# Side-chain replacements in a nanobody modelled against a DUF4286 domain-containing protein

## The starting design

The starting design was a 115-residue nanobody that sat against a largely helical surface of a DUF4286 domain-containing protein from Pseudomonadota. All structures here were predicted, and the changes in binding came from computational assessment of those structures, with nothing measured.

Target sequence: MAIIYEVNLKVVQTIAQEYLSWLHDHVNEMLKQTGFLQARVYQDISENEQDVQSACHYIVQYTVATRESLQQYFEHVAPLMRQQGIERFGDKFTATRRILQPI

Starting nanobody sequence: EVQLVESGGGLVQAGESLRLSCAASGSISSDAGGGWYRQPPGKQREGVAAINSKDVTFYAESVKGRFAISKANAKNTVYLQMNSLRPEDTAVYYCKVWQKGTSYWGQGTQVTVSS

The two are predicted to dock like this:
């Protein structure tokens, strides 16, 4: 059964346009990974008065065919793909991740 | 058990090319993947390139357009073609191969790029 790999991104507003353009290219590259079937990209528009530094919040949800495909990605490819964002944007973004299963 | 031997490192001038090879001592499954990592002086190891079992390739942003990873399954070998080398590419380069739930690493080969 397919699962969702979700990446939650907090991005400093001053680089958000460049980040989003890069993110679309990055997502297309991720979809070339074995077992990654599709992706949906969202902006989180929830109210947050504590974001006084003007951050943009993005969410990427990848549909992945199997847990095994995701584990192969985590073990062997994920460090490289995560490094791409760090190399380009440094500490101007953070990422958290969840794995979701339909019920 | 599979042992990996890297070769092709050395000292070169900026702008030149090198080709790294990573030869495996045992059979590599057709579903194996490969990758190259590097450790620059005084820094932590970082990923450079990966190739999956379906020959799809992935690259660090800093090397896209300059480096190319490939593999030759019949030769049990993973390659890294490094073009347009820069001083910041100076590092020990490590090969990684993974198959059947197990990962293997080489001992590393030094690449030094002088300006």
């Amino acid at each position: 059964m397919a699962i969702i790999y979700e990446v939650n991104l907090k991005v400093v507003q001053t680089i958000a346009q460049e980040y989003l353009s890069w993110l679309h290219d990055h997502v297309n590259e991720m979809l070339k990974q074995t077992g990654f079937l599709q992706a949906r990209v969202y902006q989180d528009i929830s109210e947050n008065e504590q974001d006084v530094q003007s951050a943009c919040h993005y969410i990427v949800q990848y549909t992945v065919a199997t847990r095994e495909s995701l584990q192969q990605y985590f073990e062997h490819v994920a460090p490289l793909m995560r490094q791409q964002g760090i190399e380009r944007f440094g500490d101007k973004f953070t990422a958290t991740r969840r794995i979701l299963q339909p019920i | 058990e599979v042992q990996l031997v890297e070769s092709g490192g050395g000292l070169v001038q900026a702008g030149e090319s090198l080709r790294l090879s990573c030869a495996a001592s045992g059979s590599i499954s057709s579903d194996a993947g490969g990758g190259w990592y590097r450790q620059p002086p005084g820094k932590q190891r970082e990923g450079v390139a990966a190739i999956n079992s379906k020959d799809v390739t992935f690259y660090a942003e800093s090397v896209k357009g300059r480096f190319a990873i490939s593999k030759a399954n019949a030769k049990n070998t993973v390659y890294l073609q490094m073009n347009s080398l820069r001083p910041e590419d100076t590092a020990v380069y490590y090969c990684k191969v993974w198959q059947k739930g197990t990962s293997y690493w080489g001992q590393g080969t030094q690449v030094t790029v002088s300006s």

Numbering runs sequentially along each chain rather than following an antibody scheme. In the nanobody's CDR2 loop, Phe58 lay against target Glu29, Gln33, Val77 and Met81, Val56 rested on target Lys32, and the Tyr59 backbone hydrogen-bonded to target Gln84. In CDR3, Trp98 packed against target His76, and Lys96 bonded to the backbone of target Glu75.

The framework also took part. Nanobody Glu61 and Lys64 formed salt bridges with target Arg88 and Glu29, respectively, while Tyr37, Gly47 and Ser62 hydrogen-bonded to the target. Nanobody Glu46 lay near the like-charged target Glu87.

Each mutant carried the nanobody replacements named in its heading and was compared with the template, the best design up to that point.

## Valine 56 to alanine and glycine 101 to serine

With these replacements, the modelled interaction became much stronger. In CDR2, Ala56 only grazed target Lys32, where valine had packed, and nanobody Phe58 gained contact with that lysine. Position 101 in CDR3 had no steady target contact before or after. The smaller alanine may have let Phe58 settle closer, although neither replacement was tested alone. This mutant became the template.

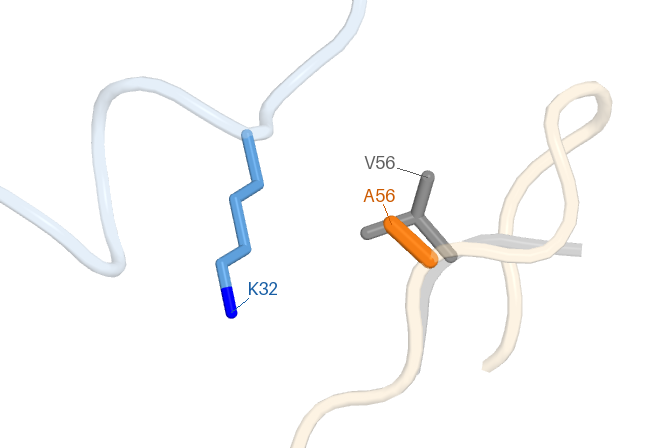
Valine 56 to alanine beside target Lys32, with the old side chain gray, the new one orange and target residues blue, as in all close-ups. Here and below, any dashes link polar atoms that lie close in one sampled model; only those that persist from model to model count as bonds in the text.

## Serine 29 to alanine, aspartate 55 to glycine and phenylalanine 58 to tryptophan

This combination was computed to be highly unfavorable. Trp58 kept the phenylalanine's packing partners and added a hydrogen bond to the backbone of target Glu29. Nanobody positions 29 (CDR1) and 55 (CDR2) remained without steady target contacts. The contacts did not explain the loss, though a larger ring or a more flexible loop could have contributed.

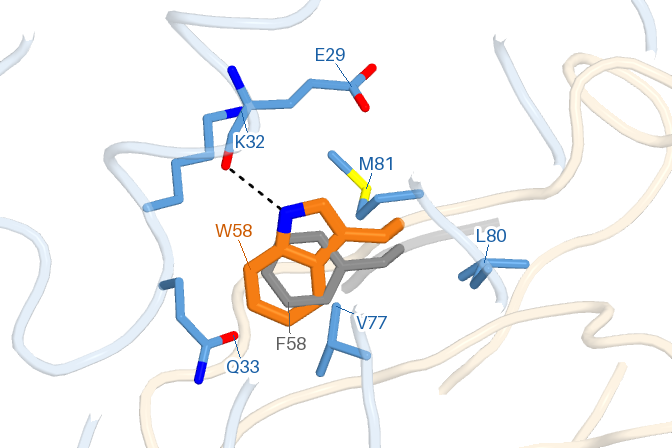
Phenylalanine 58 to tryptophan among target Glu29, Lys32, Gln33, Val77, Leu80 and Met81.

## Phenylalanine 58 to serine, tyrosine 59 to valine and tryptophan 98 to asparagine

The modelled interaction weakened sharply, and the mutant could not be placed reliably on the target. Small polar side chains had replaced both the ring on target Val77 and Met81 and the ring on target His76. Lost packing was a plausible cause, with the contribution of Val59 unknown.

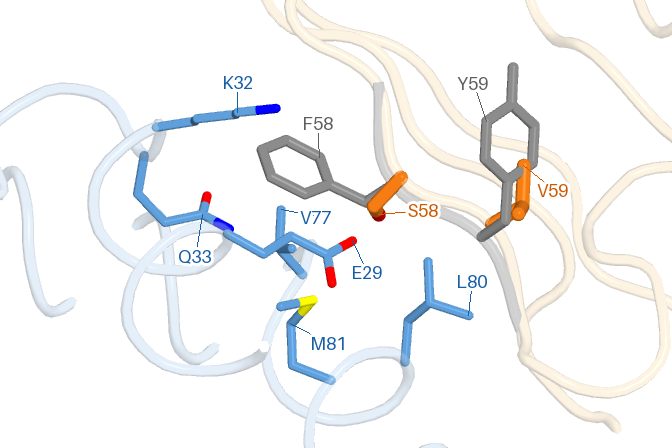
Phenylalanine 58 to serine and tyrosine 59 to valine, laid onto the template's pose near target Glu29, Val77, Leu80 and Met81.

## Asparagine 52 to tryptophan, lysine 96 to histidine and tryptophan 98 to serine

These replacements were computed to be very unfavorable, leaving no dependable binding pose. In the template, Asn52 of CDR2 bonded to the backbone of target Lys32, Lys96 bonded to target Glu75 and His76, and Trp98 covered that histidine. Both loops thus lost side chains that had engaged the target.

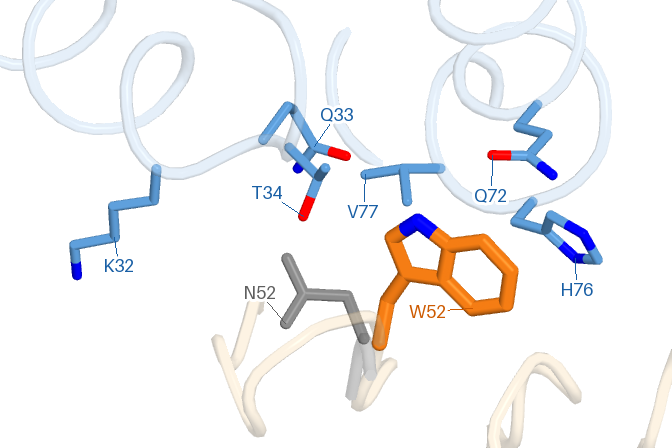
Asparagine 52 to tryptophan near target Lys32, Gln33, Thr34, His76 and Val77.

## Asparagine 52 to histidine and tyrosine 59 to arginine

A much weaker modelled interaction followed from this pair. His52 packed against and hydrogen-bonded to target Gln33, giving up the asparagine's bond to the target Lys32 backbone. Arg59 kept the bond to target Gln84, which used the nanobody's main chain. The new Gln33 contact apparently did not compensate for what the original side chains had supplied.

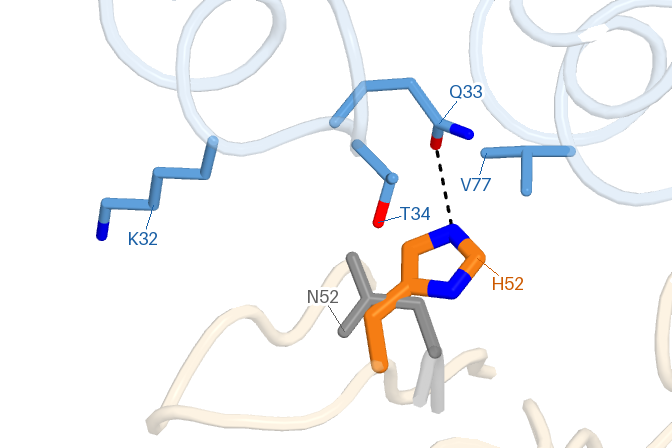
Asparagine 52 to histidine beside target Lys32, Gln33, Thr34 and Val77.

## Threonine 57 to proline, phenylalanine 58 to histidine and lysine 100 to proline

The mutant was computed to be far less favorable than the template. His58 hydrogen-bonded to target Glu29 and Gln33 but no longer packed against Lys32, Gln33 or Val77. Pro57 remained marginal, Pro100 in CDR3 gained a backbone bond to target Gln72, and Lys96 lost its bond to target Glu75. A polar ring may have suited this partly hydrophobic patch poorly, and the prolines could also have strained the loops.

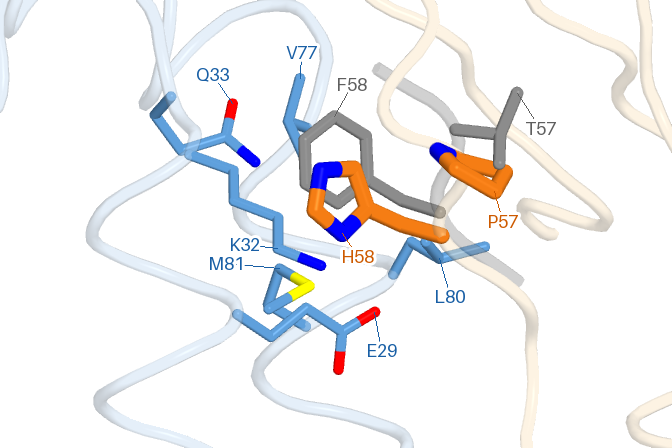
Phenylalanine 58 to histidine and threonine 57 to proline near target Glu29, Gln33, Val77 and Met81.

## Phenylalanine 58 to tyrosine and serine 101 to glycine

Here the modelled interaction got markedly weaker. Tyr58 still packed against target Glu29, Val77 and Met81 and formed hydrogen bonds with Gln33, while contact with target Lys32 passed to Ala56. Burying a hydroxyl may have cost more than its bonds repaid. However, restoring glycine at 101 could also have mattered, despite its lack of steady contacts.

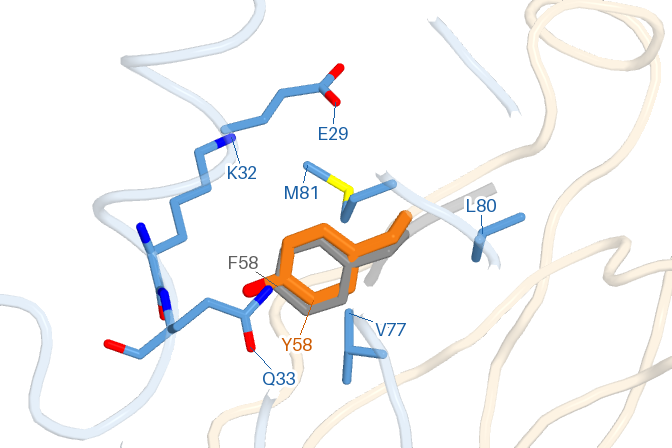
Phenylalanine 58 to tyrosine among target Glu29, Lys32, Gln33, Val77 and Met81.

## Asparagine 52 to serine and tyrosine 59 to methionine

This pair was computed to be strongly unfavorable, and the predicted pose became uncertain. Serine may have been too short to reach the target Lys32 backbone as asparagine had. The bond from position 59 to target Gln84 needed no particular side chain, so any effect of methionine was probably indirect.

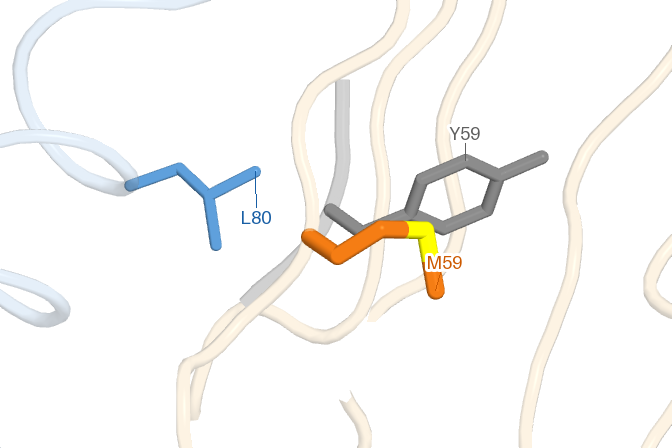
Tyrosine 59 to methionine near target Leu80.

## Lysine 54 to arginine, tyrosine 59 to lysine and lysine 100 to arginine

The modelled interaction weakened with these replacements. Arg54 in CDR2 only brushed target Thr34, as lysine had. Lys59 retained the backbone bond to target Gln84, and Arg100 gained one to target Gln72. These contacts offered no explanation, although the tyrosine ring may have supported the shape of CDR2.

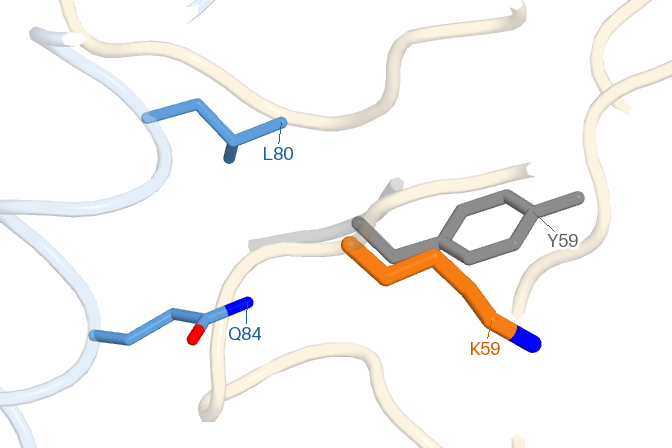
Tyrosine 59 to lysine near target Leu80 and Gln84.

## Asparagine 52 to phenylalanine and tyrosine 59 to leucine

The computed effect was unfavorable. Phe52 packed against target Gln33 and Val77 but could not form the asparagine's hydrogen bond, while Leu59 kept the backbone bond to target Gln84. Nanobody Thr57 and Phe58 gained contacts with target Glu29 and Met30, respectively, but Lys64 lost its salt bridge and Lys96 its bond to target Glu75. The added packing seemed to come at the expense of polar contacts.

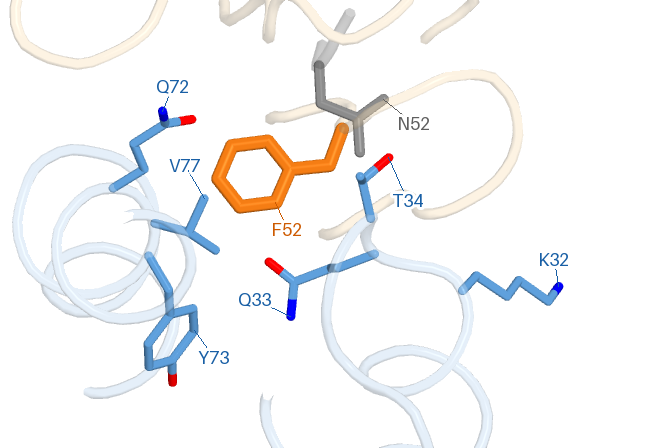
Asparagine 52 to phenylalanine among target Lys32, Gln33, Thr34, Tyr73 and Val77.

## Alanine 50 to methionine, serine 53 to aspartate and phenylalanine 58 to isoleucine

These CDR2 replacements made the modelled interaction stronger. Whereas Ala50 had scarcely reached the target, Met50 packed against its His76, Val77 and Leu80. Ile58 kept target Glu29 and Met81 and gained Leu80, relinquishing Lys32, Gln33 and Val77. Asp53 stayed at the margin, near target Thr34.

Elsewhere, Glu61 gained a hydrogen bond to target Trp22 and packing against Gln84, Ala56 settled on target Lys32, and Lys96 lost its bond to target Glu75. Methionine and isoleucine probably covered the hydrophobic patch better together, though their effects were not separated. This mutant became the new template.

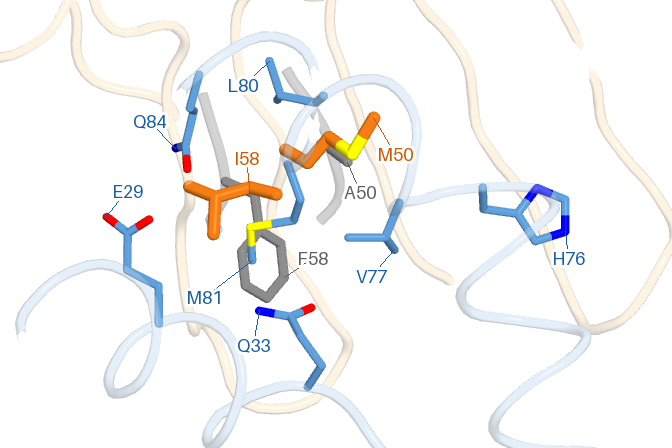
Phenylalanine 58 to isoleucine and alanine 50 to methionine against target Glu29, His76, Val77, Leu80 and Met81.

## Asparagine 52 to arginine, serine 101 to tyrosine and serine 103 to tyrosine

A large weakening of the modelled interaction resulted. Arg52 exchanged the bond to target Lys32 for contacts with Gln33 and Val77 and a salt bridge with Glu29. In CDR3, Tyr101 reached target Glu68 and Tyr103 met target His76. Meanwhile, Ile58 and Lys64 both lost target Glu29, and Glu61 lost target Trp22. The arginine may have displaced existing partners of the glutamate.

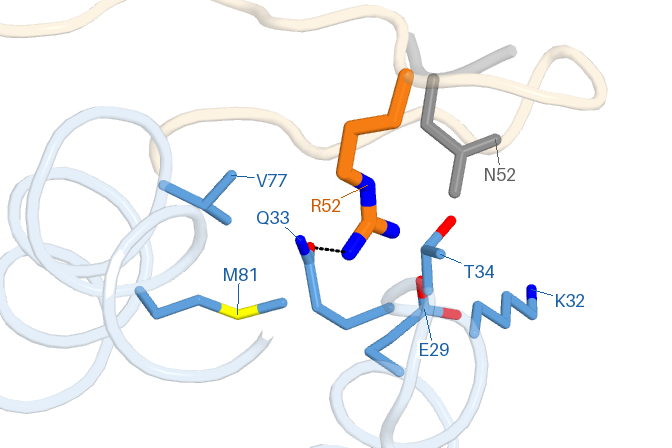
Asparagine 52 to arginine near target Glu29, Lys32, Gln33 and Val77.

## Alanine 56 to arginine and tryptophan 98 to threonine

This mutant was computed to be highly unfavorable and had no well-defined pose. Arginine put a long, positive side chain where alanine had rested on target Lys32, risking crowding and repulsion. Threonine offered little surface to replace the tryptophan ring on target His76. Either could have been responsible.

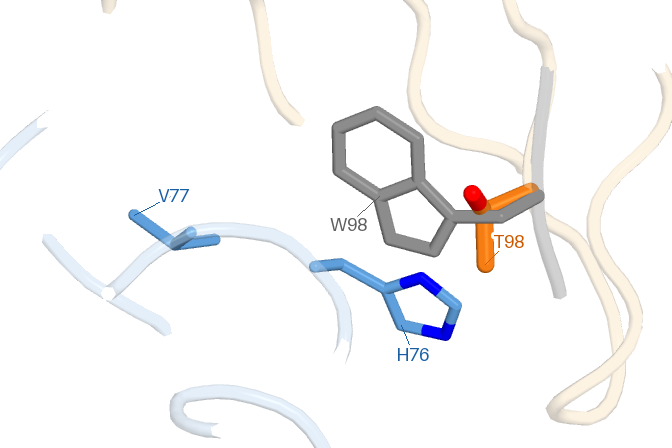
Tryptophan 98 to threonine, laid onto the template's pose beside target His76 and Val77.

## Isoleucine 58 to valine and serine 103 to isoleucine

The pair gave a weaker modelled interaction. Val58, shorter by one carbon, held target Leu80 and Met81 but lost Glu29. Ile103 packed against target His76, which serine had only skimmed, and Lys96 lost its hydrogen bond to that histidine. Underfilling at 58 and crowding around the histidine were both possible causes.

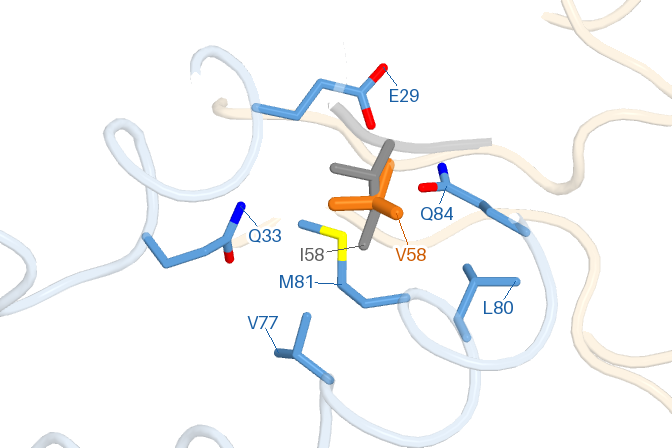
Isoleucine 58 to valine near target Glu29, Leu80 and Met81.

## Tyrosine 59 to leucine, tryptophan 98 to lysine and lysine 100 to histidine

The modelled interaction became far weaker. Lys98 still lay against target His76, but nanobody positions 96 and 100 both lost their hydrogen bonds to it. Leu59 kept the backbone bond to target Gln84, while Ile58 lost target Glu29. A flexible lysine may have organized CDR3 around the histidine less well than a rigid ring.

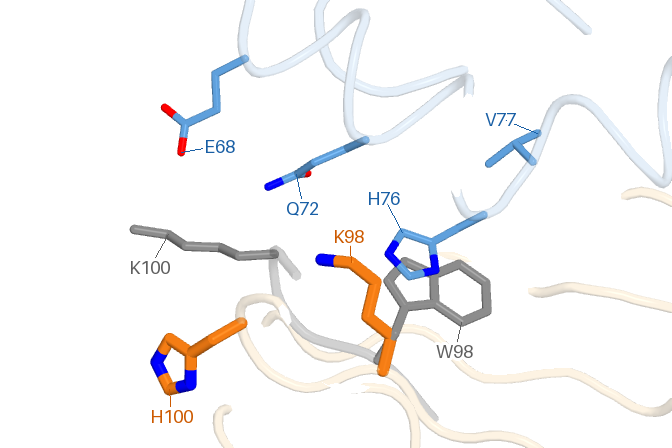
Tryptophan 98 to lysine and lysine 100 to histidine near target Glu68, Gln72, His76 and Val77.

## Tryptophan 98 to tyrosine and serine 101 to leucine

These CDR3 replacements were computed to be very unfavorable, and no reliable pose emerged. Tyrosine offered target His76 a smaller ring, while leucine added bulk where serine had lightly touched target Gln72, Glu75 and His76. Keeping an aromatic residue at 98 was insufficient in this combination.

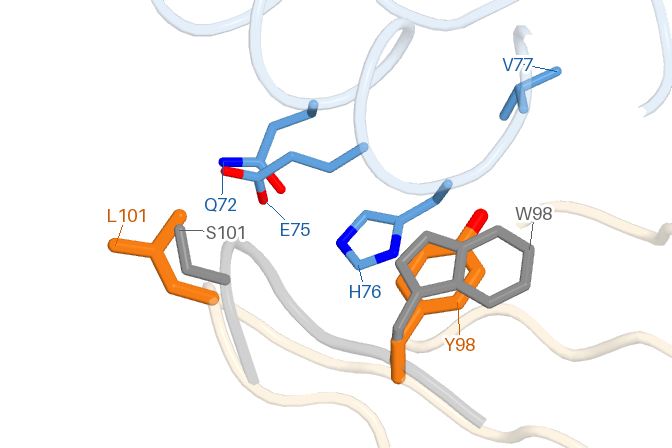
Tryptophan 98 to tyrosine and serine 101 to leucine, laid onto the template's pose near target Gln72, Glu75, His76 and Val77.

## Alanine 56 to threonine, isoleucine 58 to serine and tryptophan 98 to methionine

Together, these left the modelled interaction much weaker and the pose unresolved. Serine removed hydrophobic bulk from beside target Leu80 and Met81, methionine replaced the ring on target His76, and threonine added a branch beside target Lys32. Packing probably suffered in both loops.

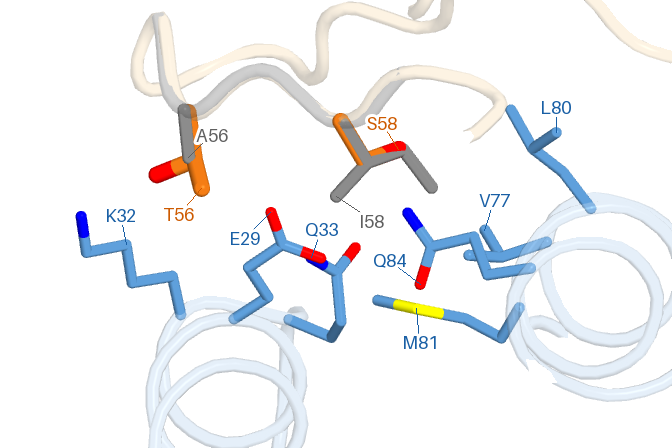
Isoleucine 58 to serine and alanine 56 to threonine, laid onto the template's pose near target Glu29, Lys32, Leu80 and Met81.

## The resulting design

The best design overall carried alanine 50 to methionine, serine 53 to aspartate, valine 56 to alanine, phenylalanine 58 to isoleucine and glycine 101 to serine. Its modelled interaction was much stronger than that of the starting design, and its interface was predicted with moderate confidence.

Final nanobody sequence: EVQLVESGGGLVQAGESLRLSCAASGSISSDAGGGWYRQPPGKQREGVAMINDKDATIYAESVKGRFAISKANAKNTVYLQMNSLRPEDTAVYYCKVWQKSTSYWGQGTQVTVSS

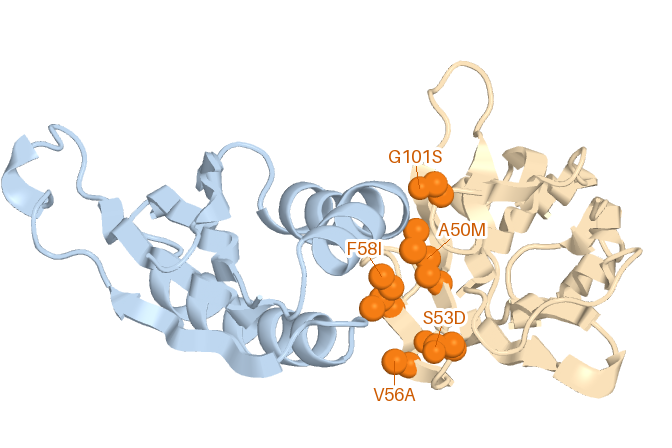
The final complex, with the target pale blue, the nanobody pale orange and side chains differing from the start shown as orange spheres.

## What the predictions favored against this target

Every mutant combined replacements, so preferences at single positions remained inferences. The predictions favored hydrophobic coverage of target Val77, Leu80 and Met81, best supplied by nanobody Met50 with Ile58. Beside target Lys32, they favored a small Ala56 and the hydrogen-bonding Asn52. At target His76, they favored Trp98, supported by hydrogen bonds from Lys96 and the Lys100 backbone.

The preferred design also kept the salt bridges from nanobody Glu61 to target Arg88 and from Lys64 to target Glu29. Hydrogen bonds from nanobody Gly47, Tyr59 and Ser62 secured target Gln83, Gln84 and Glu87, respectively.

The predictions argued against replacing Asn52, Tyr59 or Trp98, since every mutant that did so was computed to be unfavorable. They likewise disfavored mutants with small side chains or polar or larger rings at 58, or with added bulk at 101 or 103. Extra hydrogen bonds and salt bridges often brought no predicted benefit, particularly when established contacts were lost in exchange.